# Reading the interface of a minibinder against Bacillus tRNA-Val4

The target is a Bacillus protein annotated as tRNA-Val4, possibly a single domain of it: MIDFIMEYSFECKRDHLGYLRVILPAELEYFSDFIEDIVSVDEADEYLKLIQDVLDGSSEEYEIQLNTTIAYIKEDQTVIEHLYTENENDRSSMETEKFKKLILDWRDKIPQRYKSDD

The starting minibinder has 71 residues: ETPEEEFRRVRRRIRRAAERRRAAGRYPYLRLPALPRNPDGTVLKLRRIRPKGGEPEYRFRLVPVDPEALQ

Co-folded model of the target and the binder:
Amino acid sequence: MIDFIMEYSFECKRDHLGYLRVILPAELEYFSDFIEDIVSVDEADEYLKLIQDVLDGSSEEYEIQLNTTIAYIKEDQTVIEHLYTENENDRSSMETEKFKKLILDWRDKIPQRYKSDD
Amino acid sequence: ETPEEEFRRVRRRIRRAAERRRAAGRYPYLRLPALPRNPDGTVLKLRRIRPKGGEPEYRFRLVPVDPEALQ
Repeated sequence: MIDFIMEYSFECKRDHLGYLRVILPAELEYFSDFIEDIVSVDEADEYLKLIQDVLDGSSEEYEIQLNTTIAYIKEDQTVIEHLYTENENDRSSMETEKFKKLILDWRDKIPQRYKSDD
Repeated sequence: ETPEEEFRRVRRRIRRAAERRRAAGRYPYLRLPALPRNPDGTVLKLRRIRPKGGEPEYRFRLVPVDPEALQ
């Protein structure tokens, strides 16, 4: 049964160098780049707090720039801009509630991020 | 050096690394393992957080390539 959470199941796979990658549909690819730059549970929790402040109206919006991406977080939609892509379209978007869920899912994977399963 | 000047300097290093990867026919994405490394094995990770209408907060971290393996 396909989840109503969304049309994109959260999935992680290790690449050929052993690093954990977040696999998302192509239209959400830049969210993978943003999420993978989150390296600790404390960092994830910081962003979850900022997102929640936007969702509950305490803040109007935040802009978070990481190494290769910028997240523009508004109450209804979050947009990720990739700073260095060669694609004509350098942005992806999703509902901010779903972005929160994506970060929660990744947060659960961070302890495994650097461990070998082999 | 002010925090903004440091941010711009670090961003230039990251942009140059992305351009080198592109010129080599590789992805322009700069995952932690592909970032320029310091002699101690750490990499730069930059963060800028800006509330609407507010002053940005700049953070720069030296992140071990594999922090779990260093315990």

The site is largely acidic. The binder's first strand pairs with target E61, E63 and Q65, and its side chains reach a target helix carrying E43, E46, Y47 and L50. The binder's first helix lies against target N67, Y84 and E86, while the following loop passes target Y19, R21, D33 and H82.

All structures here, and all calls on whether binding rises, falls or holds, are computed rather than measured. Every mutation is in the binder, and each trial is built on and compared with the current lead, the best design so far.

## The first helix and the loops

Trial 1 combines R11->Y, I14->N and R31->K. In the helix, R11 only grazes the target, while I14 rests on target N67 and Y84. Loop residue R31 forms a salt bridge with target D15, close to the like-charged target R21. The variant scores below the start and is dropped. It cannot be placed reliably, so loss of I14's nonpolar contact is only a possible cause.

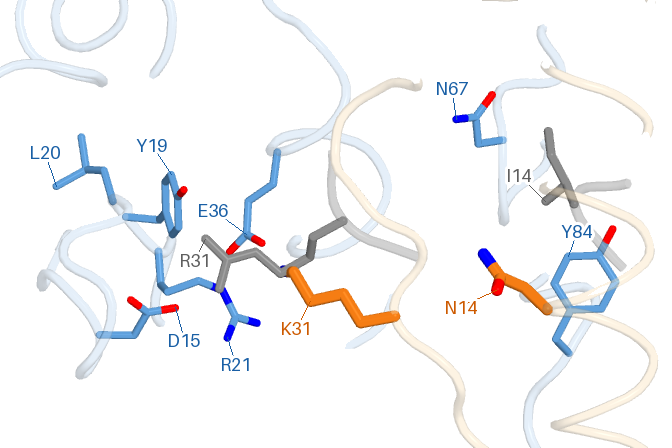
R31->K and I14->N are laid onto the earlier pose, with old side chains gray, new ones orange, and target residues including D15, R21, N67 and Y84 blue. These views use one predicted model apiece and draw its polar contacts as dashes; a bond that most other predictions lack is treated as absent in the text.

Trial 2 makes two loop mutations, P33->D and D66->P. P33 lies against target Y19, and D66 just brushes target Y114. Computed binding goes up, and both mutations enter the current lead. Binder D33 keeps the Y19 contact, P66 settles against Y114, and binder R11 gains a hydrogen bond to target Y84. Proline may steady the tail, though either mutation could be responsible.

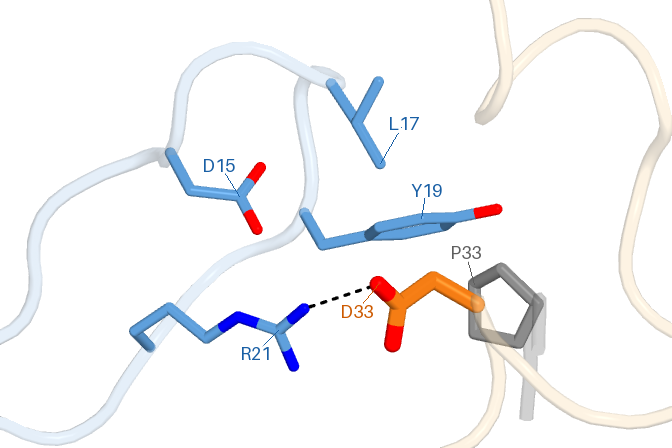
P33->D is shown with target D15, L17, Y19 and R21.

Trial 3 tries P28->F, L32->K and A69->I, all in loops. L32 contacts target V39, while P28 skims target Y84 and A69 skims target L17, G18 and Y19. The set is expected to hurt and is not kept. No dependable pose emerges, but a charge beside nonpolar V39 could be costly.

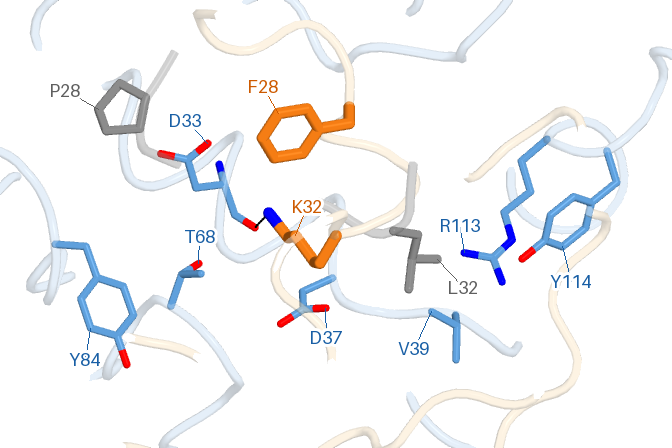
L32->K and P28->F appear with target residues including D37, V39 and Y84.

## The paired strand and its neighbors

Trial 4 brings R48->Y and I49->H to the first strand and V63->W to the second. R48 hydrogen-bonds to target Q65 through both backbone and side chain, I49 touches target L50, and V63 touches target V39. This variant scores below the current lead. Its placement is uncertain, so crowding by the three new rings remains a guess.

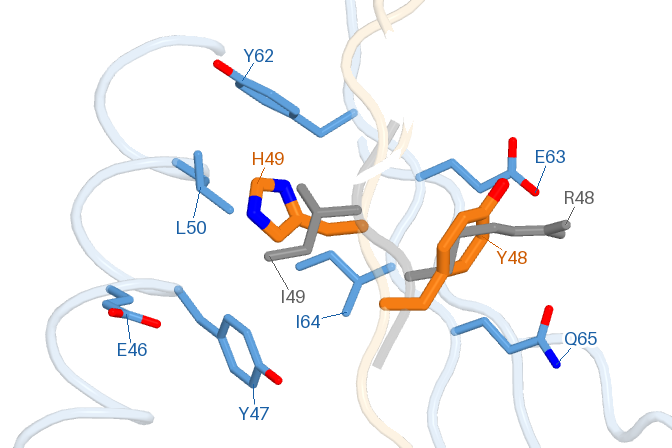
R48->Y and I49->H are shown near target L50, E63, I64 and Q65.

Trial 5 is L44->P alone, at the start of the first strand, where leucine makes only glancing contact with target N67. Computed binding goes up sharply, and P44 is carried forward. Its backbone hydrogen-bonds to N67, and binder P66 and E68 both engage target Y19, although a few contacts disappear, including R11's bond to target Y84. Proline restricts backbone rotation, so it plausibly holds the strand entrance in a shape that fits.

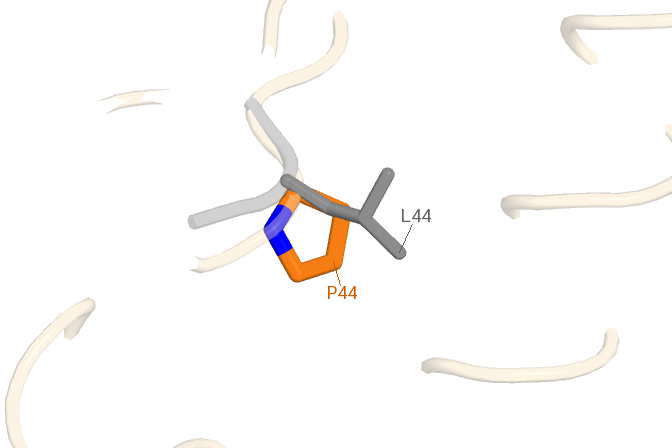
L44->P is shown with no target residue close enough to draw.

Trial 6 combines R11->L, K52->A and V65->F. R11 grazes target Q65 and Y84, and tail residue V65 meets target Y114. K52, just past the strand, forms a salt bridge with target E60 and a backbone bond with E61. The result scores below the current lead. A52 keeps the backbone bond but loses the bridge, and F65 reaches target Y19 while P66 and E68 let go of it. Either loss could matter.

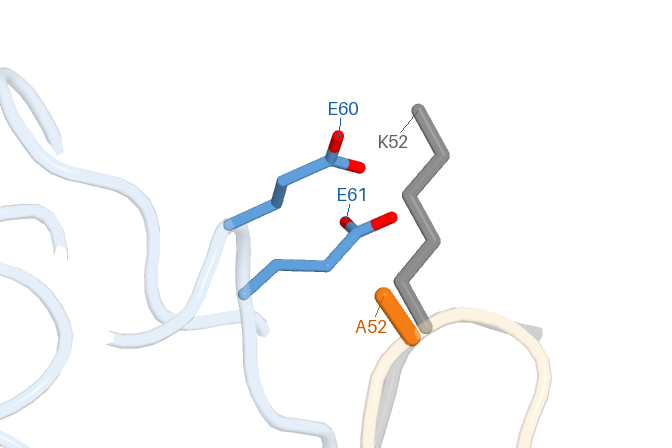
K52->A is shown beside target E60 and E61.

Trial 7 pairs F7->I with K45->E. Helix residue F7 leans on target Q65. Strand residue K45 bridges to target E43, lies against V39 and hydrogen-bonds to the backbone of D37. Computed binding goes down. I7 has no stable contact, E45 sits near the like-charged E43, and the tail loses contacts with Y19. Repulsion is a likely contributor, inseparable here from the missing ring.

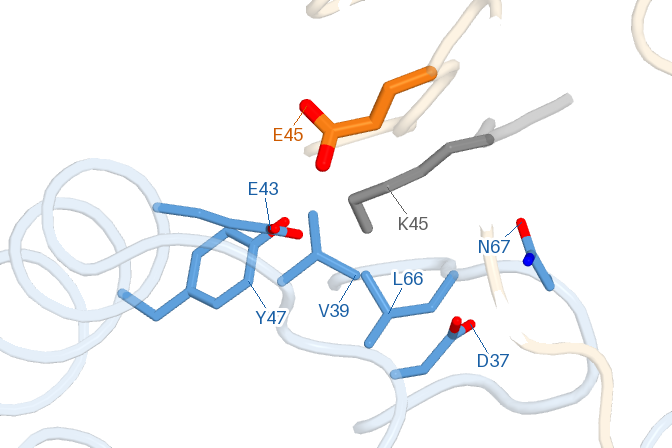
K45->E appears among target residues including D37, V39 and E43.

Trial 8 makes K45->F and R47->V in the strand. K45 pairs with target E43, while R47 pairs with target E46 and lies along Y47 and L66. Together they are expected to hurt. Both replacements still touch the target, but both salt bridges vanish, as do tail contacts with Y19. Binder R61 takes over E43, so R47's bridge may be the harder one to replace.

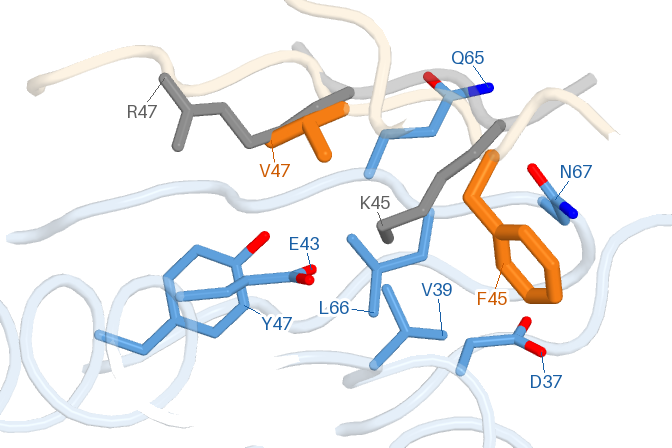
K45->F and R47->V are shown with target V39, E43, Y47 and L66.

## The face toward target Y84 and R21

Trial 9 changes the helix with I14->N and R22->W. I14 sits against target N67, and R22 bonds to the backbone of target Y84 and forms a salt bridge with E86. The variant scores far below the current lead. Without a trustworthy pose, contacts cannot explain this, though the helix may have lost two supports at once.

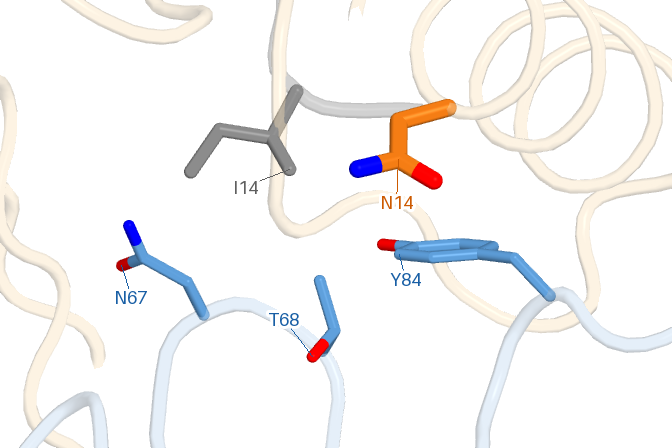
I14->N is laid onto the earlier pose beside target N67, T68 and Y84.

Trial 10 puts P28->L and R31->P into the following loop, where P28 touches target Y84 and R31 lies against target R21. Computed binding goes down steeply. L28's backbone bonds to target H82, and P31 meets target Y19, which loses its contacts with binder P66 and E68. The like-charge pairing is gone, but moving a proline may distort the loop.

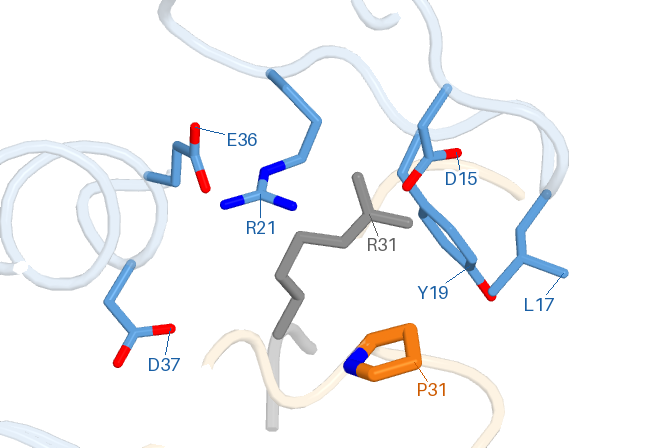
R31->P is shown with target residues including Y19, R21 and E36.

## Charges along the strand

Trial 11 tests R50->Y alone. R50 pairs its backbone with target E63 and forms a salt bridge to the same residue. Tyrosine scores far below arginine. It preserves the backbone pairing and packing but loses the bridge, and binder K52 loses its backbone bond to target E61. The positive charge probably helps secure this end of the strand.

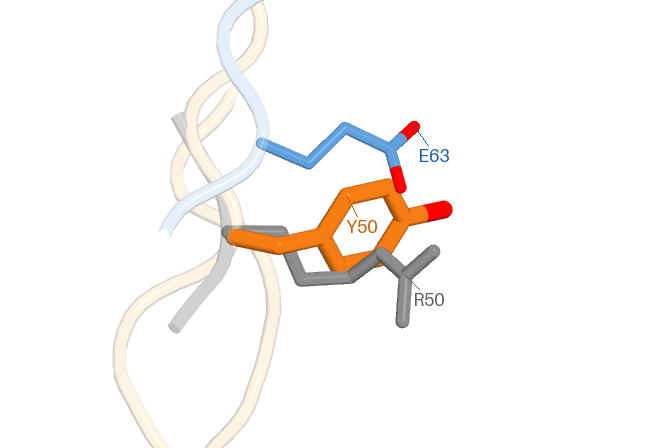
R50->Y is shown beside target E63.

Trial 12 tests K45->L, replacing the lysine that contacts target D37, V39 and E43. Computed binding is essentially unchanged, and the current lead keeps K45. Leucine still covers V39, while binder R61 bridges to E43 and V63 joins in at V39. The charge at position 45 therefore seems dispensable when a neighbor can compensate.

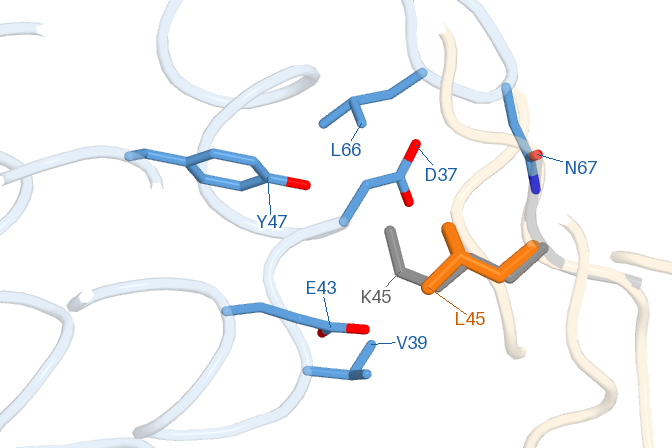
K45->L appears with target residues including D37, V39 and E43.

Trial 13 combines R48->N and K52->H. R48 bridges to target E63 and hydrogen-bonds to Q65, and K52 bridges to target E60. The pair is expected to hurt badly. Backbone pairing survives and H52 adds a hydrogen bond to target E61, but both salt bridges and R48's side-chain hold on Q65 are gone. Neutral polar groups appear to be poor substitutes along this acidic edge.

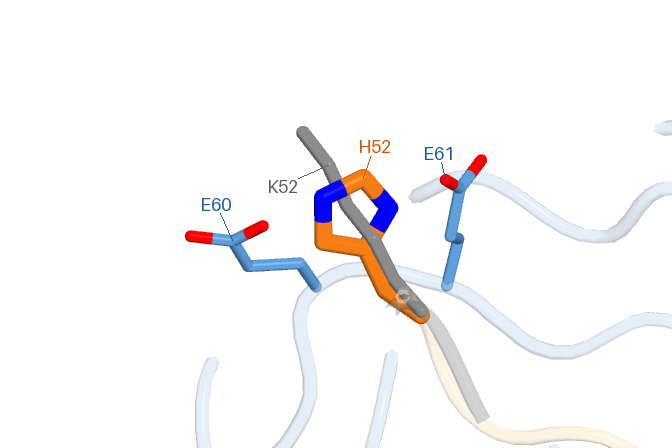
K52->H is shown next to target E60 and E61.

## The helix and the loop near target D33

Trial 14 makes A18->V in the helix and L32->S in the loop. A18 faces target Y84, and L32 rests against target D37. Computed binding goes down. V18 still meets Y84 and S32 hydrogen-bonds to target D37 and N67, but binder P28 leaves Y84 and the tail loses Y19 contacts. The new bonds may not repay the lost packing.

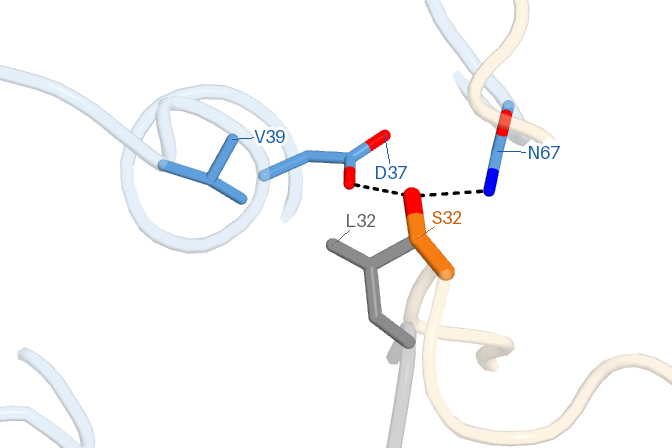
L32->S is shown with target D37, V39 and N67.

Trial 15 pairs F7->T with Y29->K. F7 contacts target Q65, while loop residue Y29 lightly brushes target R21, D33, T68 and H82. The variant scores far below the current lead. K29 gains a salt bridge to target D33 and a hydrogen bond to S32, yet T7 makes no lasting contact and binder R48 loses its bridge to target E63. Removing two aromatic rings may cost more than the new bonds return.

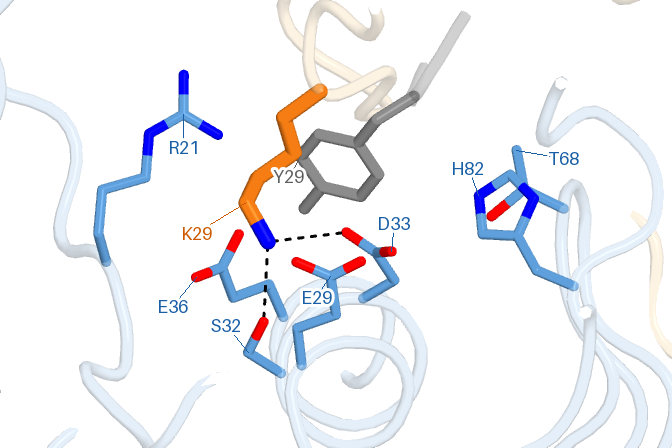
Y29->K appears with target residues including R21, S32, D33 and H82.

Trial 16 combines R8->Y, Y29->F and E68->D. Helix residue R8 has no stable target contact, Y29 skims the patch around target D33 and H82, and tail residue E68 touches target L17 and Y19. The set scores above the current lead, and all three are kept. F29 sits against D33 and H82, D68 retains the L17 contact and a backbone bond to Y19, and binder A69 and L70 settle onto target L17 through Y19. Y8 stays unengaged. Closer loop and tail packing plausibly outweighs a lost bridge from binder R59 to target E46, though no mutation is isolated.

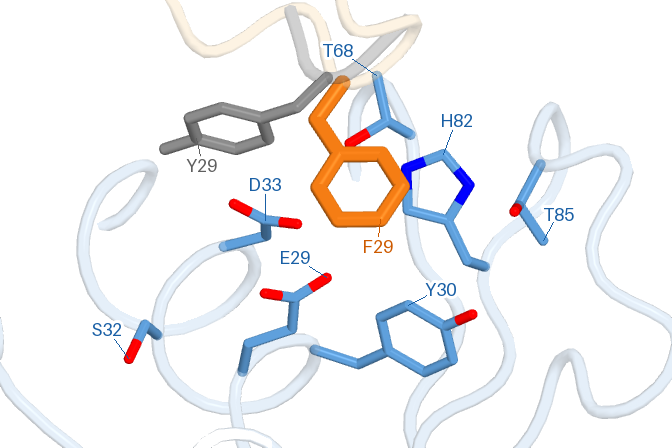
Y29->F is shown with target residues including D33, T68 and H82.

## The strand ends and adjoining loops

Trial 17 is L46->T, at a strand position whose backbone bonds to target N67. Computed binding goes down a long way. Threonine keeps that bond and adds another to N67, but binder F7 leaves target Q65, R47 leaves target L66, and A69 leaves target G18. The polar, branched side chain may shift how the binder sits.

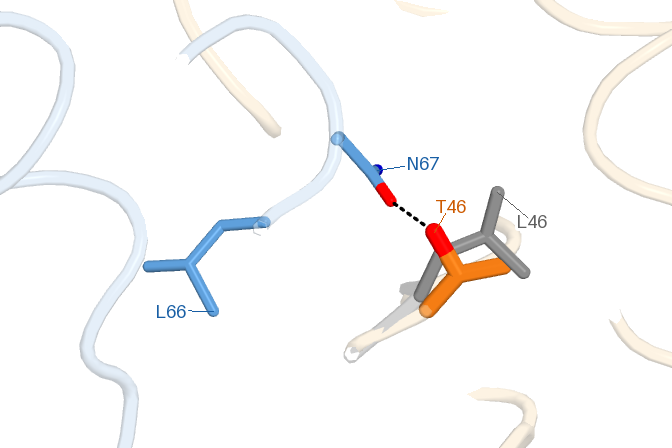
L46->T is shown beside target L66 and N67.

Trial 18 makes two loop mutations, Y27->I and K52->I. Y27 hydrogen-bonds to target E29, and K52 bridges to target E60. These are expected to hurt. I27 only grazes target E86, and I52 holds target E61 but not E60. Isoleucine cannot replace either polar interaction, which likely explains the drop.

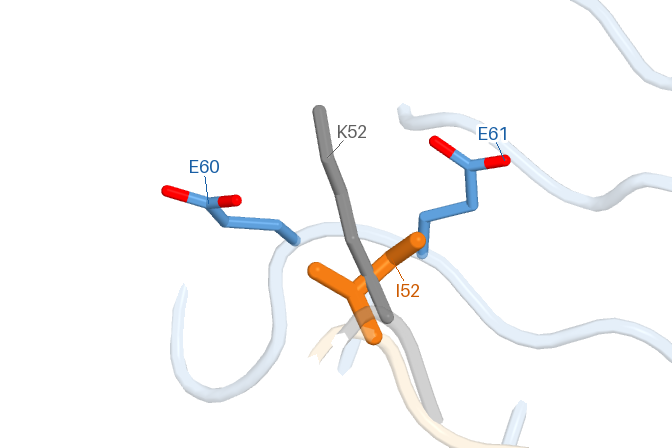
K52->I is shown with target E60 and E61.

Trial 19 alters the loop with F29->N, R31->W and L35->N. F29 lies against target D33 and H82, R31 now bridges to target D33 and E36, and L35 brushes target N67. The variant scores below the current lead. N29 hardly engages, W31 turns to target D37, V39 and R113, and target Y19 loses contacts with binder D33, P66 and P67. Lost ring packing and salt bridges may both contribute.

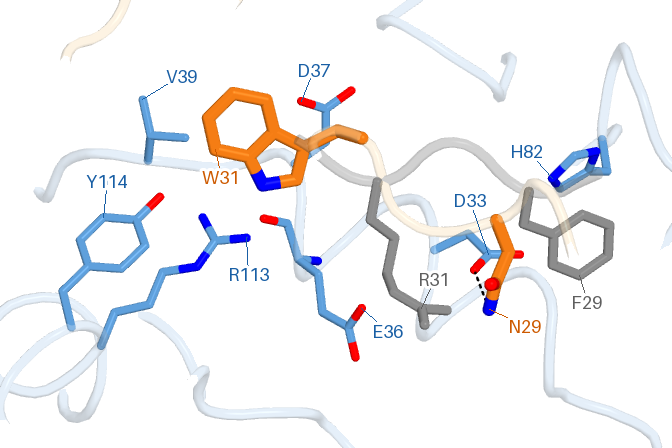
R31->W and F29->N appear with target D33, E36, V39, H82 and R113.

## The whole interface

The overall best is the design from trial 16, which scores far above the start and carries R8->Y, Y29->F, P33->D, L44->P, D66->P and E68->D.

Its sequence is: ETPEEEFYRVRRRIRRAAERRRAAGRYPFLRLDALPRNPDGTVPKLRRIRPKGGEPEYRFRLVPVPPDALQ

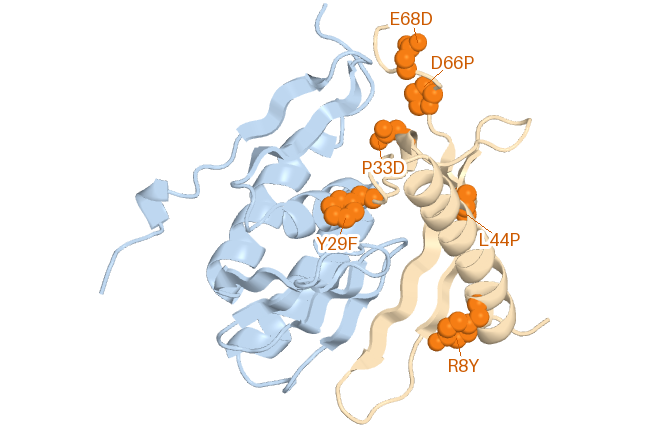
The final complex shows the target in pale blue and the binder in pale orange, with side chains that differ from the start as orange spheres.

The predictions favor a binder strand that pairs with target E61 through Q65 and offers positive side chains to the surrounding glutamates. Single mutations give the clearest support to proline at binder position 44, leucine at 46 and arginine at 50. Combined mutations also point toward keeping R47, R48 and K52, whereas position 45 accepts leucine as well as lysine.

Around the strand, the evidence comes from grouped changes and is less certain. The predictions favor binder F7, I14 and R22 on the helix, and phenylalanine at 29, arginine at 31 and leucine at 32 in the loop. They also favor the combination of binder D33, which pairs with target R21 in the final model, and a tail with P66 and D68 lying across target L17, Y19 and Y114. They disfavor stripping positive charge from positions 47, 48, 50 and 52, placing an acid beside target E43, and trading nonpolar side chains for polar ones merely to add a hydrogen bond.